The target is a ribosome hibernation promoting factor from Phycisphaerales, or possibly one domain of it. Its site centres on a helix bearing P14, A15, E18, Y19, T22, K23 and K26. Around this lie the loop residues E11, T13 and D74, a second helix bearing L75, Y76 and D80, strand residues R43 and F52, and a histidine-rich loop.

Target sequence: MRIEIVGRNLEVTPAIREYAETKSDKLSKVYNGIQMITFRLTREDHHHHGEFGVELVVDVQHHSDFVSHAKGEDLYGAIDAVIQKGTRQLSEHKEKIRDGKR

The starting design is an 81-residue minibinder that meets the site with two helices: SIRAIVRAIFRIIFNIVMPPFRRIKRAIQQQQQQQQQQQGQQDEDENEYIDELLDNIQDAILRFLGRIDIELLDLVDRLFP

This is the structural model for those sequences.
């Protein structure tokens, strides 16, 4: 499993990187078939009170990617939001596999 | 260059703060696992609470350090455009 963190108009500091990586580990606990997790972090404003956008792309084996988006003034809150959404998507996918097996 | 110096300073601060916390967290969790094995399963709910608390503290530390990094880099960009 690979974790990629890409920043646009925002420097990905070690604290941001570790936070995203730690949260990505929680996703892998929900579902074993994750091949790659990508965070795309953006900042809309280079003044002090810009809005942050976070895109989470979870590449799952034998399935189309799960994509989540969140925005906010708190980058870490936006990361938490996309992780929560991604966790829900993976849990629902896992349940569909179990139910669809007959 | 000033931006690079600020980056290096925060990397040093990060490497001073986070590794000791991770070691303490791991040590606490290892001690909990040893106690659970000796005392059985009665402490499982307490260990889950403590694990969540440690994770929340880690998240708070990372959010604090990351906000300081962003604020100071923004300040450098303003002062030395």
């Amino acid at each position: 499993m690979r974790i990629e963190i890409v920043g646009r108009n925002l420097e990905v500091t070690p604290a941001i990187r570790e936070y995203a990586e730690t949260k990505s580990d929680k996703l892998s606990k929900v579902y074993n078939g994750i091949q790659m997790i990508t965070f795309r972090l953006t900042r809309e404003d280079h003044h002090h009170h810009g809005e942050f956008g976070v895109e989470l792309v979870v590449d799952v084996q034998h399935h189309s990617d799960f994509v989540s988006h969140a925005k906010g003034e708190d980058l870490y809150g936006a990361i938490d939001a996309v992780i929560q959404k991604g966790t829900r998507q993976l849990s629902e996918h896992k349940e569909k596999i179990r139910d669809g097996k007959r | 260059s000033i931006r690079a110096i600020v980056r290096a300073i925060f990397r040093i601060i990060f490497n001073i703060v986070m590794p000791p916390f991770r070691r303490i967290k791991r040590a606490i969790q290892q001690q909990q696992q040893q106690q659970q094995q000796q005392q059985g399963q009665q402490d499982e709910d307490e260990n889950e609470y403590i694990d969540e608390l440690l994770d929340n503290i880690q998240d708070a530390i990372l959010r604090f350090l990351g906000r300081i990094d962003i604020e100071l880099l923004d300040l450098v960009d303003r002062l030395f455009p």

Every structure and outcome here is computed, with effects on binding judged from predicted complexes and not from measurements. Each trial applies one or more swaps to the running best and is compared with it. Swaps always refer to binder residues.

Does the variant with R63K, R67V and L73V hold on to the target more tightly? Seemingly not; its predicted grip loosens. All three positions lie on the binder's second helix. R63 had hydrogen-bonded to the target's Y19 and rested against Y19 and Y76, R67 had formed a salt bridge with the target's D74, and L73 had only grazed the target. The variant has no reliable modelled placement. Losing the arginines' reach may matter, but no single swap can be blamed.

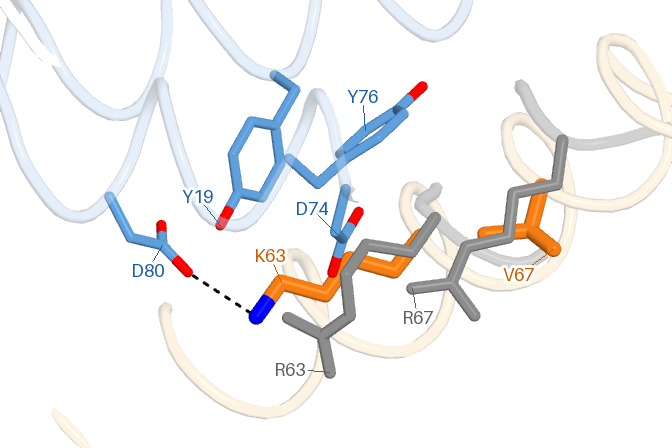
R63K and R67V near target Y19, D74, Y76 and D80, with old side chains gray, new ones orange and target residues blue. Only one of the repeated predictions is pictured each time, with dashes for its possible hydrogen bonds; only those that persist from model to model count as bonds in the text.

Consider R67Q alone. Does it raise, lower, or preserve binding? It roughly preserves it, by prediction. The salt bridge to the target's D74 disappears, and the neutral glutamine only brushes the target's Y76. That charge pair therefore seems dispensable, and the starting design remains the running best.

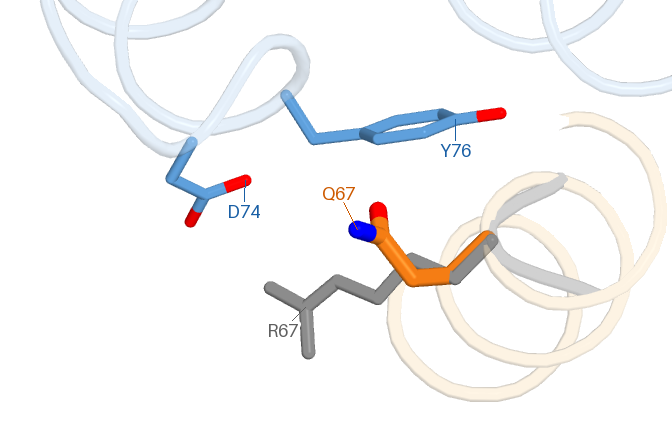
R67Q beside target D74 and Y76.

Is the combination of I13V, D59A and R67Q expected to enhance or reduce affinity? It is expected to enhance it, and it becomes the running best. Position 13, on the binder's first helix, makes no lasting target contact before or after. On the second helix, A59 gives up the aspartate's salt bridge to the target's K23 but still lies against Y19, whose ring may prefer a small nonpolar neighbour. Q67 now hydrogen-bonds to the target's D74 and leans on Y76.

Other contacts shift too. Binder Q58 gains a hydrogen bond to the target's E18, and binder D55 settles on T22, near the like-charged D25, while binder D69 and I70 leave the target's T13 and I16. R67Q alone changed little, so the other swaps probably contribute, though neither is isolated.

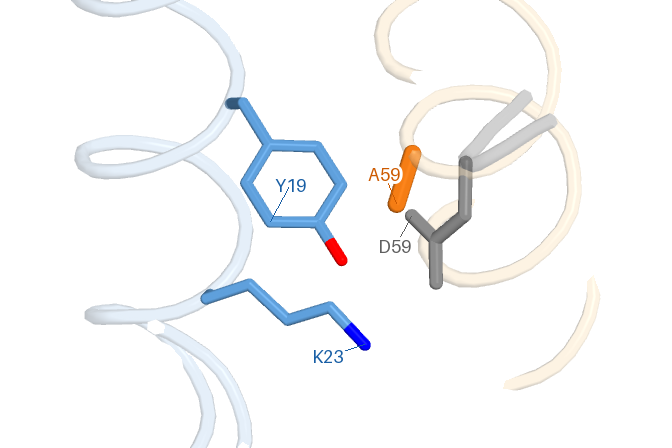
D59A beside target Y19 and K23.

Would R11Y, D55L and D74L make the binder better? Probably not; the prediction looks about unchanged, and the swaps are dropped. Binder Y11 reaches the target's P14, where the arginine had hardly touched E11. L55 escapes the aspartate's repulsion with the target's D25 but forfeits its salt bridge to K29. Binder L74 loses a salt bridge to the target's R43 and a hydrogen bond to H49. New nonpolar contacts may simply offset the lost polar ones.

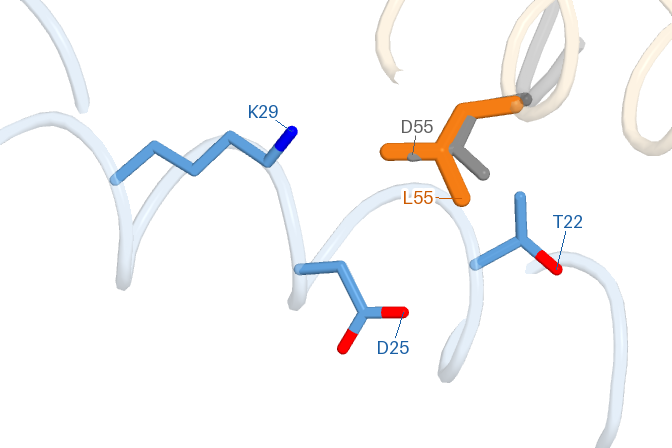
D55L beside target T22, D25 and K29.

Do R7Y, F14N and Q67Y tighten the binder's hold? Seemingly not; the modelled hold is weaker, and the variant's position is uncertain. On the first helix, R7 had paired with the target's E11, and F14 had covered P14 and A15. Tyrosine cannot supply the charge, and asparagine offers little nonpolar surface. Q67's hydrogen bond to the target's D74 is also at stake, so the cause remains open.

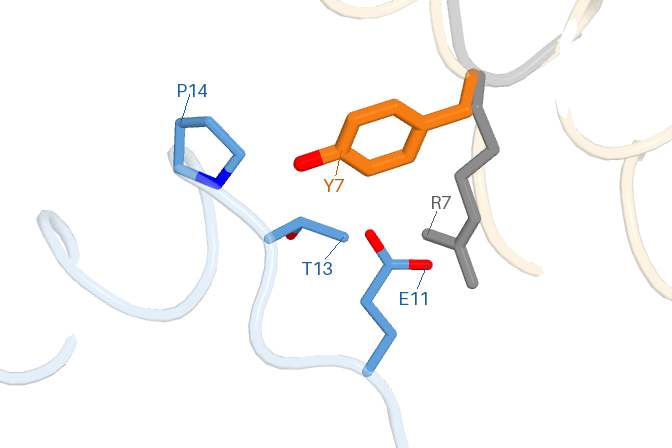
R7Y, with the variant laid onto the earlier design's pose, near target E11, T13 and P14.

What does Q58E do to binding? It is predicted to lower it sharply, leaving no dependable bound arrangement. Q58, on the second helix, had hydrogen-bonded to the target's E18 and rested on T22. Glutamate has nearly the same shape, but it lacks the amide's hydrogen-bond donor and brings a negative charge beside E18. Repulsion is the likely explanation.

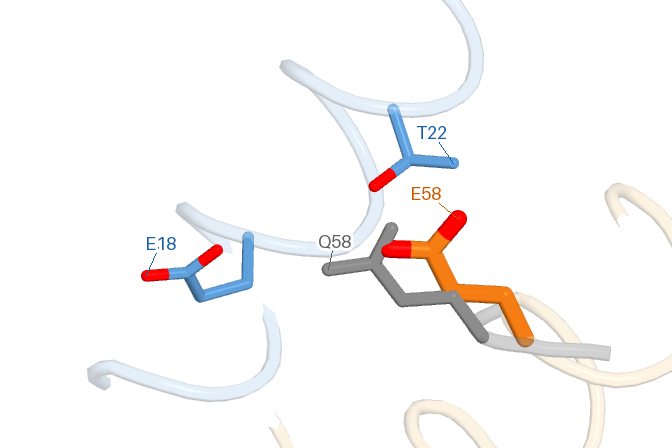
Q58E beside target E18 and T22.

Are R7A, Q67W and D74H expected to help or harm affinity? They are expected to harm it greatly, and no convincing complex emerges. The swaps remove the side chains linking binder R7 to target E11, binder Q67 to target D74, and binder D74 to target R43. Both trials that replace R7 and put an aromatic ring at 67 have fared badly, but they cannot separate those two changes.

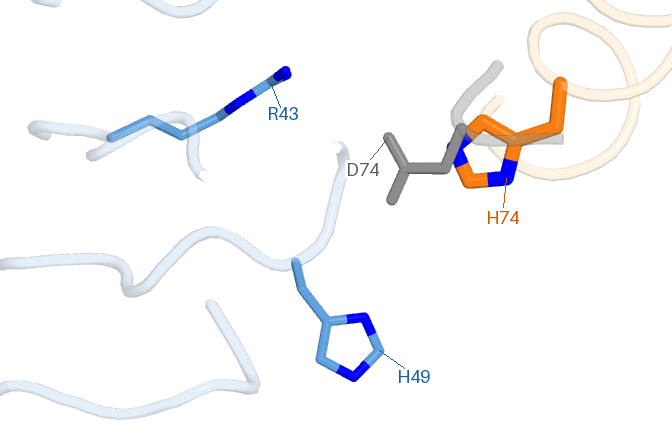
Binder D74H beside target R43 and H49.

Would L62F improve the binder? Probably not; it looks far worse, and the model cannot settle on how it binds. L62, on the second helix, had nestled against the target's E18 and Y19 at the middle of the site. Phenylalanine is also hydrophobic, but its ring is larger and more rigid, which suggests that room here is limited.

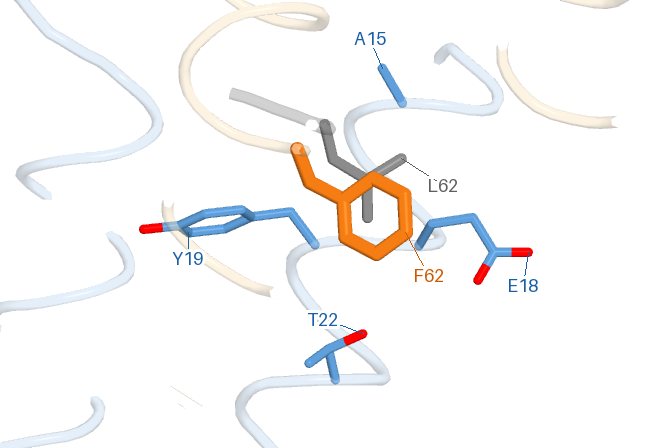
L62F among target A15, E18, Y19 and T22.

Does the F14I variant grip the target more firmly? Seemingly not; its predicted grip is much looser, with no trustworthy placement. The binder's F14 had lain across the target's P14 and A15. Flat rings often stack well on proline, and a branched isoleucine may be unable to copy that fit. Hydrophobicity alone appears insufficient here.

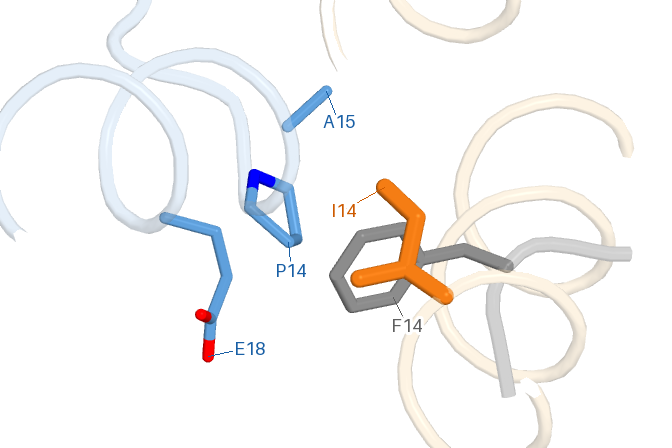
F14I beside target P14, A15 and E18.

Consider N56A, L62K and R63H. Do they raise, lower, or preserve binding? They lower it steeply in the prediction, and the binder's position becomes uncertain. N56 had no regular contact to lose. L62K, however, puts a long, charged chain where leucine met the target's E18 and Y19. R63 had by now bridged to the target's D74 and D80 while lying along Y19 and Y76, a span that histidine probably cannot cover. Either change could be responsible.

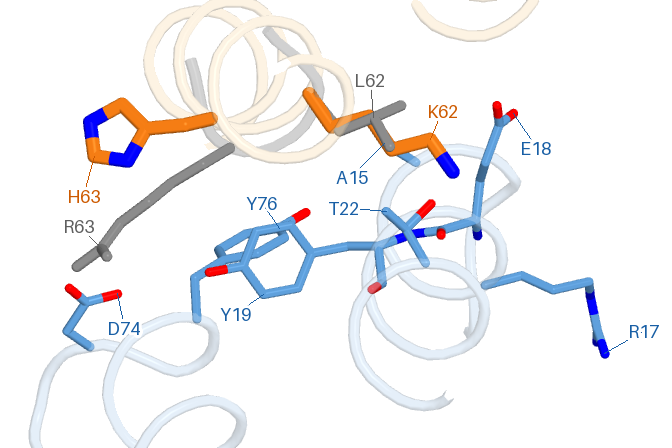
L62K and R63H, with the variant laid onto the earlier design's pose, near target E18, Y19, D74 and Y76.

Is N56D expected to enhance or reduce affinity? It is expected to enhance it, and it joins the running best. The asparagine, on the second helix, made no steady contact, whereas aspartate forms a salt bridge with the target's K26. This lone swap probably helps by offering a lysine the opposite charge at almost no change in size. It is the same kind of amide-to-acid change as Q58E, but beside a very different neighbour.

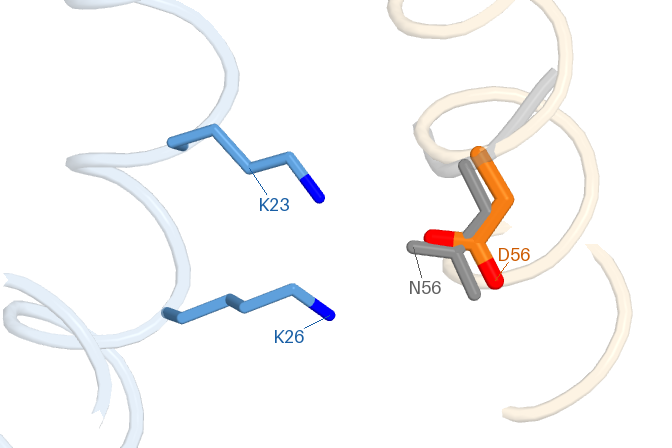
N56D beside target K23 and K26.

Would R11L, L62R and G66M make a better binder? Probably not; the computed result is far worse, with no well-defined complex. Binder R11 had only skimmed the target's P14, and G66 had just touched A15 and Y76. Arginine at 62 and methionine at 66, a helical turn apart, both add bulk facing the target's helices. Crowding is plausible, though no swap is isolated.

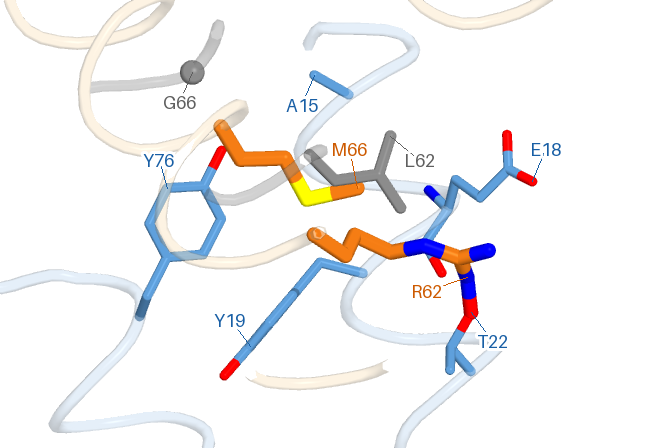
L62R and G66M near target A15, E18, Y19 and Y76.

Does the R78E variant hold on more tightly? Seemingly yes, by prediction, and it is carried forward. R78, near the end of the second helix, had hydrogen-bonded to the target's H49, while glutamate makes no persistent target contact. Binder D55 also loses its salt bridge to the target's K29. The contacts do not explain this gain.

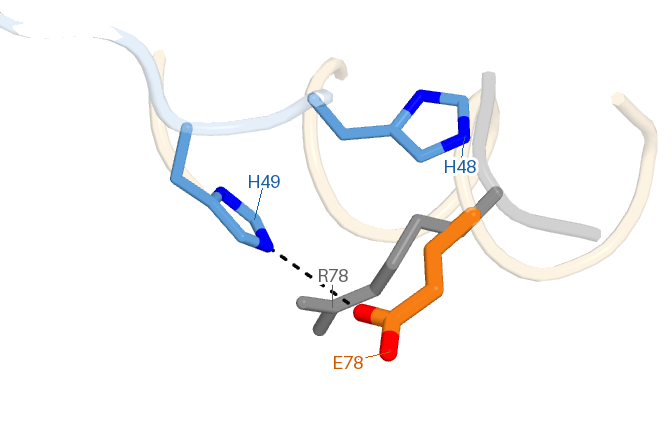
R78E near target H48 and H49.

How do F14Y, Q58M and A59G affect binding? They are predicted to lower it greatly. Binder Y14 still covers the target's P14 and A15, and adds hydrogen bonds to E18 and the backbone of P14. But M58 loses the glutamine's hydrogen bond to E18, G59 scarcely reaches Y19, and binder R63 no longer rests on that ring. Glycine also tends to destabilize helices. Losses along the second helix may outweigh the new bonds, so tyrosine itself cannot be judged.

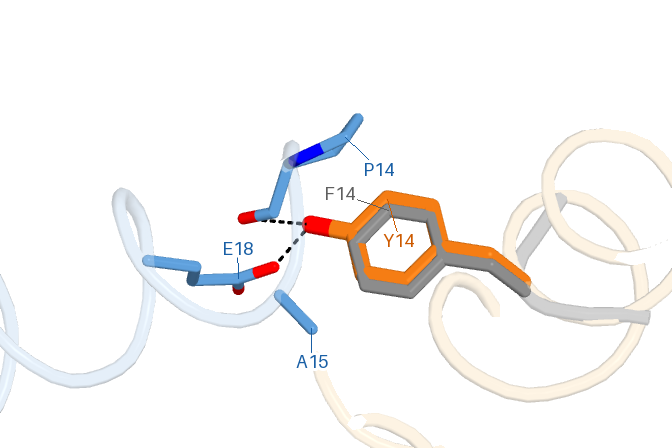
F14Y beside target P14, A15 and E18.

Should R22N, Q67R and I70L be expected to enhance or reduce affinity? The expectation is a large reduction. On the first helix, N22 turns the arginine's salt bridge with the target's E18 into a hydrogen bond. R67 regains its bridge to the target's D74, but binder R63 loses its own, so the arginines may compete. L70 only grazes the target's F52, against which isoleucine had sat snugly. Any of these could contribute.

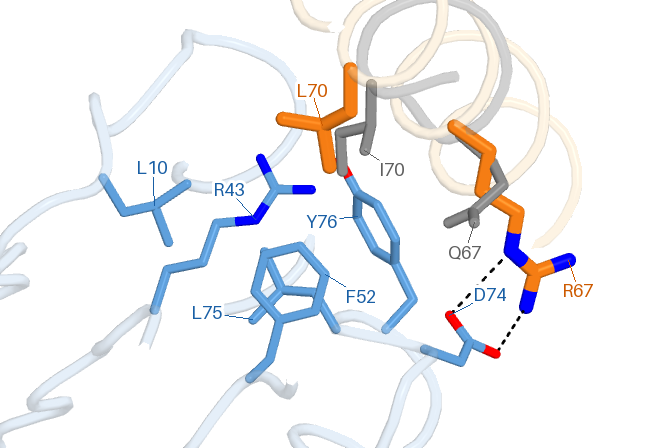
I70L and Q67R near target F52, D74, L75 and Y76.

Would L62I, R63V and E78H improve matters? Probably not; the variant looks far worse and has no credible modelled placement. E78 had no steady contact, and isoleucine keeps the size of L62 while changing its shape against the target's E18 and Y19. Valine at 63 can neither bridge to the target's D74 and D80 nor stretch along its tyrosines. That makes R63V a likely culprit, though an unproven one.

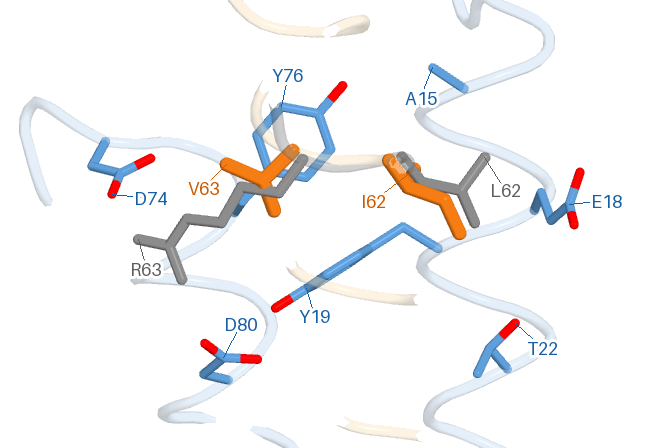
L62I and R63V near target E18, Y19, D74, Y76 and D80.

Does the variant with F10I, F14H and L62V hold the target more tightly? Seemingly yes; its predicted hold improves, making it the running best. On the first helix, I10 meets the target's T13, where phenylalanine had no lasting contact. H14 keeps a flat ring on P14 and A15 and hydrogen-bonds to E18. The smaller V62 touches the target's A15 as well as E18 and Y19, consistent with a tight space. Binder R3 also gains a salt bridge to the target's E11, and binder M18 comes to rest on E18. The credit belongs to the swaps as a group.

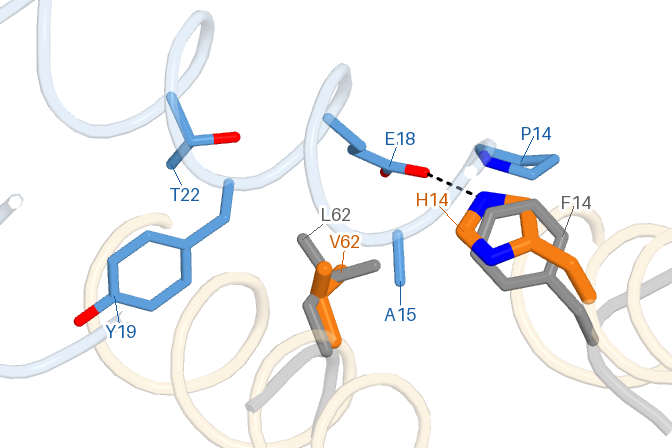
L62V and F14H among target P14, A15, E18, Y19 and T22.

This design is the overall best, carrying F10I, I13V, F14H, N56D, D59A, L62V, R67Q and R78E. It is predicted to bind far better than the start, and its interface is modelled with confidence.

Final sequence: SIRAIVRAIIRIVHNIVMPPFRRIKRAIQQQQQQQQQQQGQQDEDENEYIDELLDDIQAAIVRFLGQIDIELLDLVDELFP

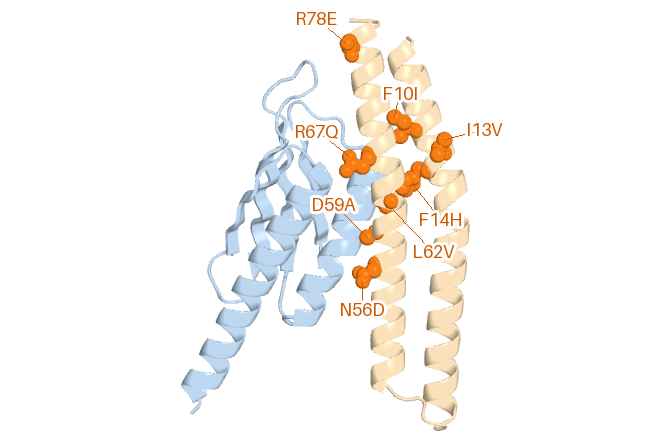
The whole final complex, with the target pale blue, the binder pale orange and side chains that differ from the start as orange spheres.

The predictions favor a close fit over the target's A15, E18 and Y19, with compact nonpolar side chains at binder positions 59 and 62. Position 14 appears to need a flat ring over the target's P14, with histidine in the best design. Position 63 seems to want arginine, which lies along the target's Y19 and Y76 and reaches D74 and D80. Every variant replacing it fares worse, although always alongside other swaps.

Around this core, the models favor complementary polar partners: binder R3 and R7 for target E11, binder R22 and Q58 for E18, and binder D56 for K26. The best design also keeps Q67 by the target's D74, I70 on F52 and L75, and its own D74 against R43. Glutamate is preferred to arginine at binder position 78, for reasons that remain unclear.

The clearest things to avoid are a negative charge at 58, a bulky ring at 62 and isoleucine in place of the ring at 14, each predicted to be very damaging on its own. Long charged chains at 62, aromatics at 67 and the loss of R7 also deserve caution, though the evidence comes only from combined swaps.